# Fitting a nanobody around a tryptophan

A tryptophan stands out on one strand of our target, the HicB-like antitoxin domain-containing protein from the Microgenomates group. Nearby, a helix offers both polar and greasy side chains. We follow a 123-residue nanobody as a script swaps its residues, comparing each mutant with the best design so far, the reference. Every structure, and every verdict on binding, comes from computation rather than measurement.

Target: MRDMQTRVLDYRIIIEPEKQGKKTVYNAYCPTLGVADWGNSVEAVLKSIKDGIELAIESLVEDGKEVPVDNLKKGIVTTAQVKAPAGAKLTFA

Starting nanobody: EVQLVESGGGLVQPGGSLRLSCAASGFDFRFYQMSWVRQAPGKGLEWVATINHSGGNIDYVDSVKGRFTISRDNAKKSLYLQMNSLRAEDTAVYYCAAQQSIILPGGEPKYYRGQGTLVTVSS

In silico complex, binder last:
């Protein structure tokens, strides 16, 4: 075996609920690998997108490509307050 | 060359059943969520069902729940729609659609749709 120890890698996953009538679908996205998935619960979509991430990594390795990994220590997530022009039509995401 | 080829459409009486198939080639089927969409005569496209890349998550439009079953076989690069208890309002051209969900760094998401197969539900 060329690798005698499995590496554990961390990836950011963004999950956004989406109302579809009376039910909620959870859309998940891993920006670093470009992997998207969805499920009927947070647990279901996390399980599913983890499988997709593992497949993406396997594909990169098989092709001899470098595997991007998240560097959670360099990222900054913040907000900014801005003024809207008078009369702006607003829609909430 | 990318191809999505639907088959299994035809004329069936109300209450009958059909099984649609979609054969995929020219791309890595494992990286795509798959959908069936349909277009009734004179109407726009209507989403019918979607199945994620692994087959673990499935959703349907309310009007077909309990009657239609979507499935996929990644080894055969094939998508299926089992349609039971067919009604006149199910008459449409049915399209197989692929939307890339595993894109990989530097890629652009891709979307493909087949040519369609006609399902007619009539007495």

Numbering is sequential along each chain, not by an antibody scheme, and residues are the nanobody's unless marked as the target's. Initially, CDR1 and CDR2 gather around target Trp38 and the helix, while CDR3 pairs its backbone with target Leu33, Gly34 and Ala36.

## 1. Gln33→Thr, Ser54→Asn, Ile103→Thr

Gln33 in CDR1 hydrogen-bonds to target Trp38, Ser54 in CDR2 grazes target Ser48 and Asp51, and Ile103 in CDR3 pairs backbones with target Gly34. This mutant shows a predicted gain in affinity and becomes the reference.

Thr33 rests against the tryptophan, Asn54 bonds to target Asp51, and Thr103 adds a bond to target Gly34's backbone. These may outweigh losses elsewhere, including His53's bond to target Asp37, though no single swap can take the credit.

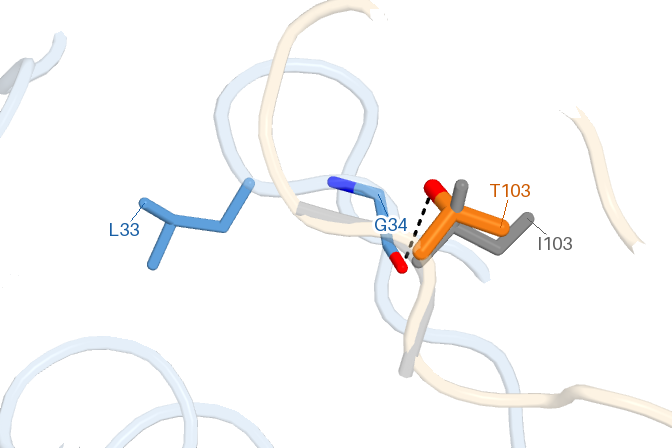
Ile103→Thr beside target Leu33 and Gly34, with the old side chain gray, the new one orange and the target blue. The close-ups each come from a single predicted structure, whose polar contacts are dashed; the description keeps to bonds found in a majority of the models.

## 2. Phe31→Ala

Phe31 in CDR1 lies against Leu55 and Ser59 of the target helix. With alanine, predicted binding comes out far weaker than for the reference. No reliable pose emerges, probably because a methyl group cannot cover the surface the ring did.

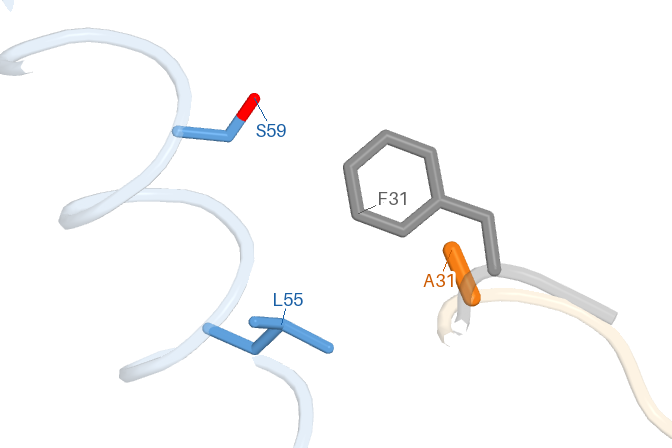
Phe31→Ala, laid onto the earlier pose, with target Leu55 and Ser59.

## 3. Ile51→Leu

Ile51 in CDR2 only brushes target Trp38. Honestly, this mutant looks like a wash in the model, and the reference stays. Leucine makes no lasting contact, suggesting that this side chain has little part in the interface.

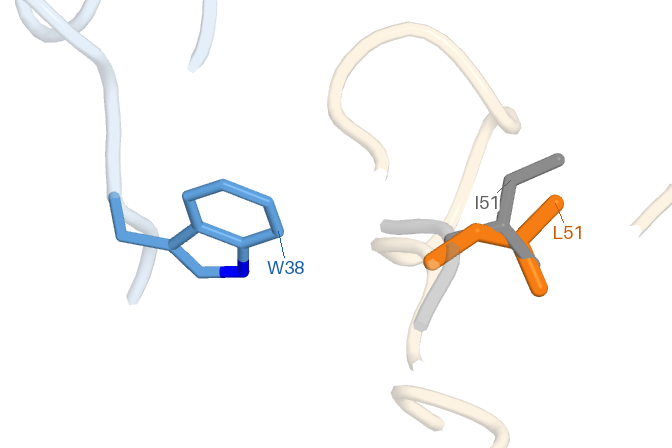
Ile51→Leu near target Trp38.

## 4. Thr50→Leu, Asn52→His, Ile102→Val

Thr50 and Asn52 flank target Trp38, with Asn52 also bonding to target Asp37 and Ser48. In CDR3, Ile102 touches target Val35 and Gly52. Modelled binding deteriorates sharply, leaving no trustworthy structure. Larger residues may crowd the tryptophan, while valine may underfill the space between strand and helix.

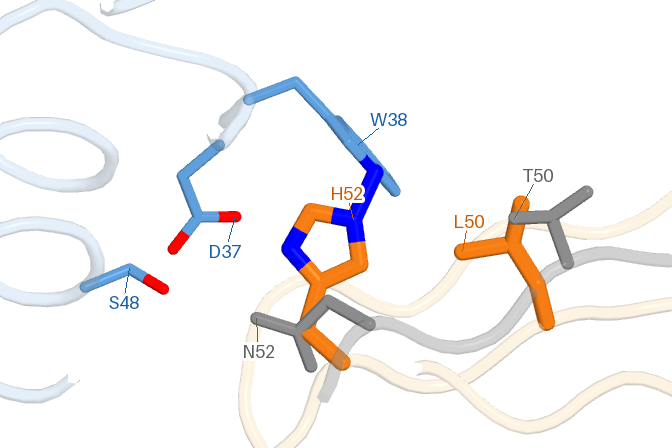
Asn52→His and Thr50→Leu with target Asp37, Trp38 and Ser48.

## 5. Thr33→Ser, Gln100→Lys, Thr103→Phe

Thr33 touches target Trp38, Gln100 in CDR3 has no regular partner, and Thr103 bonds to target Gly34. Our model suggests that these swaps hinder recognition.

Ser33 hardly reaches the tryptophan, and Lys100 finds no partner. Phe103 keeps the backbone pairing and meets target Tyr29, but lacks threonine's extra bond. The added packing apparently fails to repay the losses.

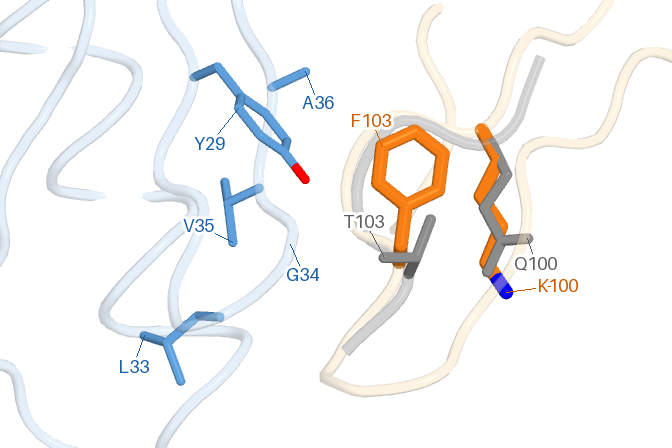
Thr103→Phe and Gln100→Lys with target Tyr29, Gly34 and Ala36.

## 6. Arg30→Ile, Asn52→Phe, Pro105→Asn

Arg30 in CDR1 leans on target Leu55, Asn52 bonds to target Asp37 and Ser48, and Pro105 in CDR3 nestles among target Leu33, Leu60 and Pro68. The prediction is a large loss in affinity, with no dependable pose. Plausibly, phenylalanine's lack of hydrogen bonds hurts, as does putting a polar asparagine in a greasy corner.

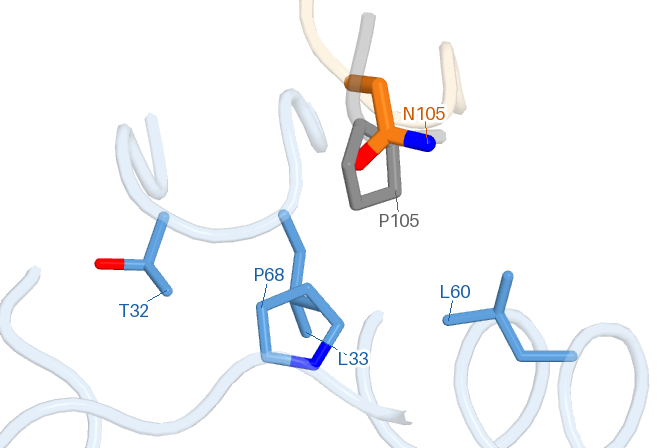
Pro105→Asn with target Thr32, Leu33, Leu60 and Pro68.

## 7. Asp28→Thr, Thr103→Gly, Pro105→Gly

Asp28 in CDR1 has no stable contact, while Thr103 holds target Gly34 and Pro105 fills that greasy corner. With these swaps, computed binding comes out much weaker, and the placement is uncertain. Glycines remove side chains and add flexibility, which could loosen CDR3's backbone pairing.

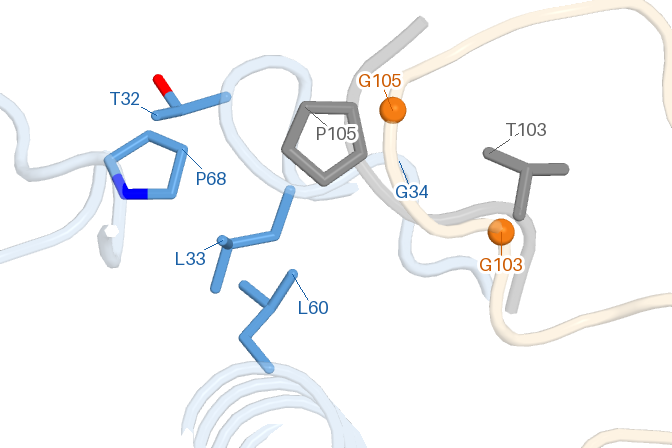
Pro105→Gly and Thr103→Gly with target Leu33, Gly34, Leu60 and Pro68.

## 8. Asn57→Ser, Ser101→Asp, Ile102→Leu

Asn57 in CDR2 bonds to target Ser48 and the backbone of target Trp38. Ser101 pairs with target Ala36, and Ile102 meets target Val35 and Gly52. This mutant looks like a big step backward in the prediction.

Without a credible pose, we can only guess why: serine may fall short, aspartate may bury a charge, and leucine branches differently from isoleucine.

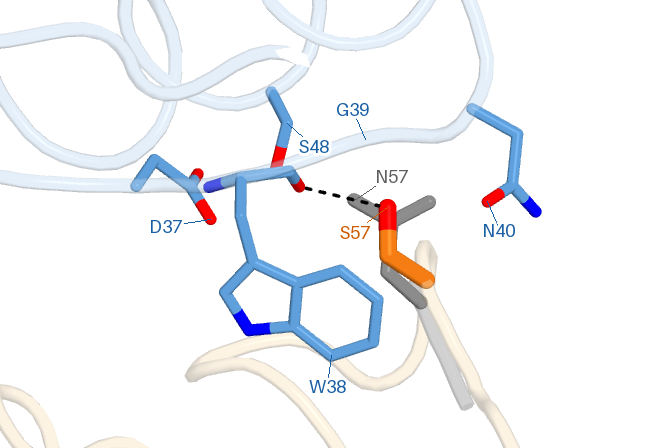
Asn57→Ser with target Trp38, Gly39 and Ser48.

## 9. His53→Leu

His53 in CDR2 bonds to target Asp51 and touches target Gly52. Predicted binding improves, and Leu53 joins the reference.

Leucine merely skims target Ala36 and Asp37, so its own contacts don't explain the gain. Its neighbours may settle better: Asn52, Asn57 and Asp59 gain packing against target Asp37, Gly39 and Trp38, respectively. However, Thr33 loses its tryptophan contact and Asn52 its bond to target Ser48.

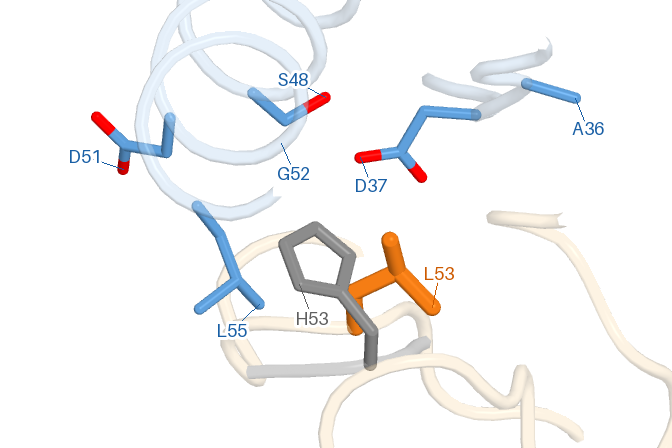
His53→Leu with target Ala36, Asp37, Asp51 and Gly52.

## 10. Asn57→Gly, Ile58→Ser, Ile102→Tyr

Asn57 engages target Trp38, Gly39 and Ser48, Ile58 grazes target Trp38 and Asn40, and Ile102 sits among target Val35, Gly52 and Leu55. Our model suggests that the swaps badly hinder recognition, and it cannot place the nanobody reliably. Glycine gives up the bonding amide, and tyrosine may be too large for isoleucine's niche.

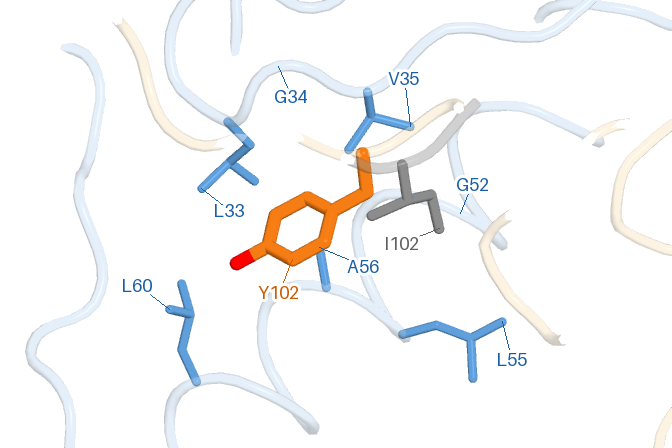
Ile102→Tyr with target Val35, Gly52, Leu55 and Ala56.

## 11. Ser101→Leu

Ser101 in CDR3 lies against target Ala36, their backbones hydrogen-bonded. This swap alone brings a steep loss in predicted affinity, with no convincing pose. There is probably too little room for leucine where the chains run so close.

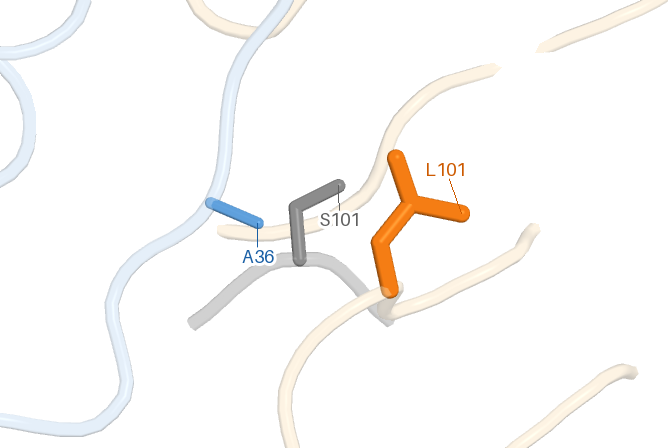
Ser101→Leu, laid onto the earlier pose, with target Ala36.

## 12. Ile58→Ser, Leu104→Trp, Pro105→Met

Ile58 skims target Trp38 and Asn40. Leu104 pairs backbones with target Leu33 and Gly34 and touches target Ala56 and Leu60, while Pro105 rests on target Leu33. With these swaps, expected binding comes out far weaker.

Ser58 stays peripheral, and Met105 adds a contact with target Thr32. Trp104 bonds to target Ala56's backbone but loses the pairing with target Gly34. CDR2's bonds also shuffle, with Asn57 releasing target Trp38's backbone, so the extra bulk may disturb the whole fit.

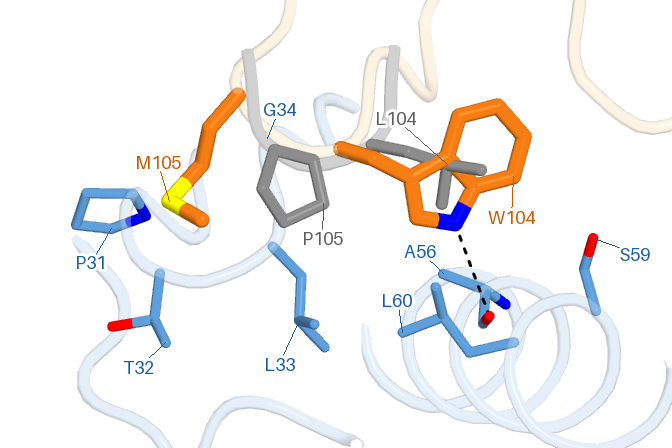
Leu104→Trp and Pro105→Met with target Thr32, Leu33, Gly34, Ala56 and Leu60.

## 13. Pro105→Gly

Pro105's ring sits on target Leu33. The glycine mutant looks like a step backward in the model. Gly105 scarcely reaches target Leu33 and Gly34, although Phe31 regains contact with target Ser59. Proline likely contributes both packing and stiffness.

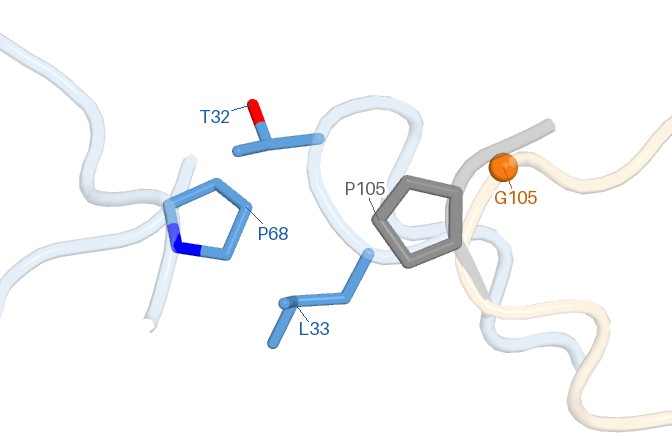
Pro105→Gly with target Thr32, Leu33 and Pro68.

## 14. Leu53→His, Ile58→Thr, Gly106→Pro

Leu53 brushes target Ala36 and Asp37, Ile58 brushes target Trp38 and Asn40, and Gly106 in CDR3 has no steady partner. Computed binding deteriorates versus the reference.

His53 bonds to target Asp37, Asp51 and Gly52, Pro106 meets target Leu33 and Gly34, and Thr58 remains marginal. Asn57 loses its bond to target Ser48 and Ser101 its packing against target Ala36, but the contacts offer no clear explanation.

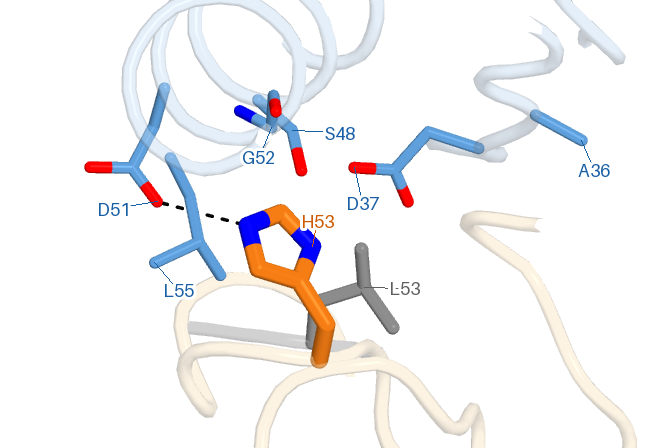
Leu53→His with target Asp37, Asp51 and Gly52.

## 15. Arg30→Leu, Asp59→Thr, Pro105→Ser

Arg30 touches target Leu55, and Pro105 touches target Leu33. Asp59 in CDR2 forms a salt bridge with target Lys23 and borders target Trp38. Predicted affinity falls heavily, and the pose is unresolved. Losing the charge pair and the proline ring could both contribute.

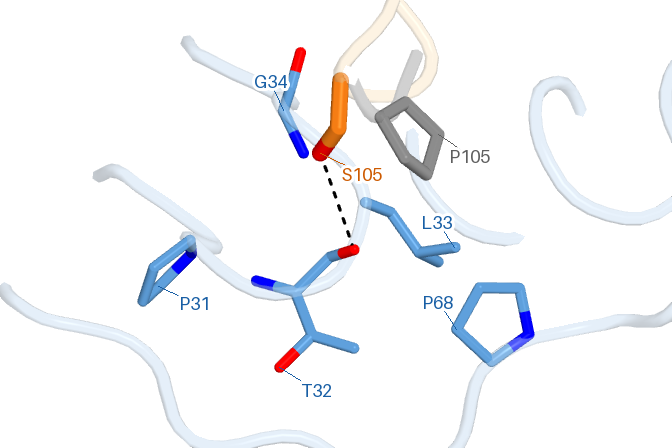
Pro105→Ser with target Thr32, Leu33 and Pro68.

## 16. Tyr111→Glu

Tyr111 in CDR3 makes no consistent target contact. Our model suggests that glutamate leaves recognition about the same, so the reference keeps tyrosine. Glu111 also finds no partner, which presumably explains the tolerance.

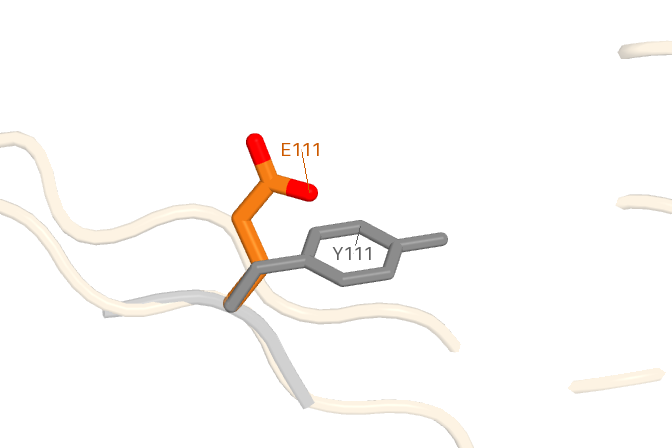
Tyr111→Glu, with no target residue near enough to draw.

## 17. Leu53→His, Gly56→Ala, Ile58→Thr

In CDR2, Leu53 lightly touches target Ala36 and Asp37, Gly56 has no firm contact, and Ile58 grazes target Trp38 and Asn40. This mutant shows a gain in predicted affinity and becomes the reference.

His53 bonds to target Asp37, Asp51 and Gly52, Ala56 just reaches target Ser48, and Thr58's backbone bonds to target Asn40. Thr33, Asn52 and framework Tyr60 gain bonds to target Trp38, Ser48 and Lys23, respectively, while CDR3 sheds some helix packing. Mutant 14 shared His53 and Thr58, so the difference lies in adding Ala56, keeping Gly106, or both. Alanine may steady the CDR2 turn.

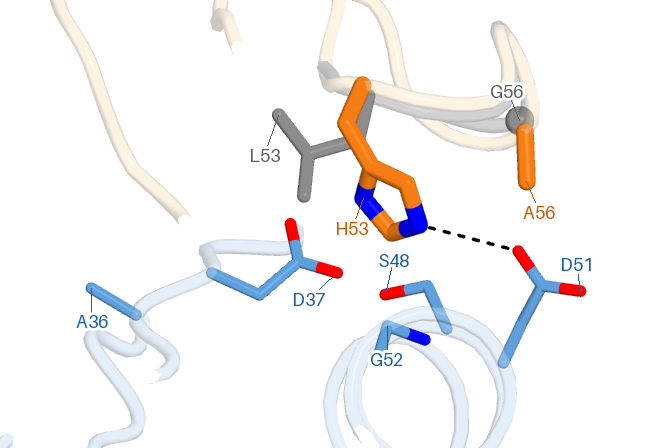
Leu53→His and Gly56→Ala with target Asp37, Ser48, Asp51 and Gly52.

## What this target wants

Mutant 17 is the best design overall, predicted to bind far better than the start. It carries Gln33→Thr, Ser54→Asn, Gly56→Ala, Ile58→Thr and Ile103→Thr, with histidine back at 53.

Final nanobody: EVQLVESGGGLVQPGGSLRLSCAASGFDFRFYTMSWVRQAPGKGLEWVATINHNGANTDYVDSVKGRFTISRDNAKKSLYLQMNSLRAEDTAVYYCAAQQSITLPGGEPKYYRGQGTLVTVSS

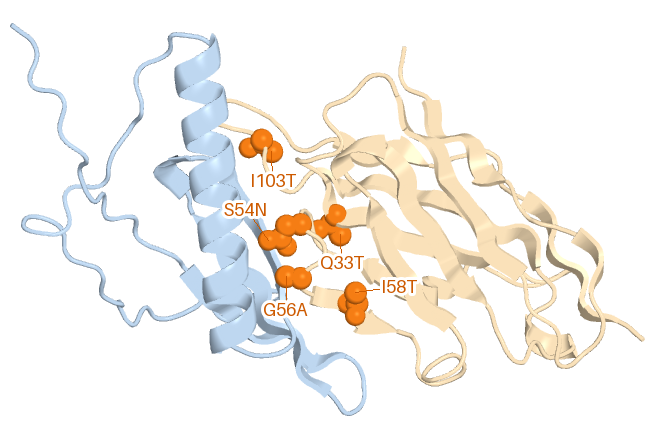
The final complex, with the target pale blue, the nanobody pale orange and side chains that differ from the start as orange spheres.

The predictions favor surrounding target Trp38 with compact polar residues: Thr33, Thr50, Asn52, Asn57 and Asp59, which also pairs with target Lys23. His53 and Asn54 supply hydrogen bonds to the target's aspartates, though leucine can also serve at 53. Against the helix, the model prefers the large ring of Phe31 to alanine.

In CDR3, it favors backbone pairing supported by a small Ser101, aliphatic Ile102 and Leu104, a hydrogen-bonding Thr103 and a rigid Pro105. Single swaps warn against shrinking Phe31, enlarging Ser101 or replacing Pro105 with glycine. Combined swaps suggest, less firmly, avoiding bulky rings at 52, 102 and 104, even where they add contacts.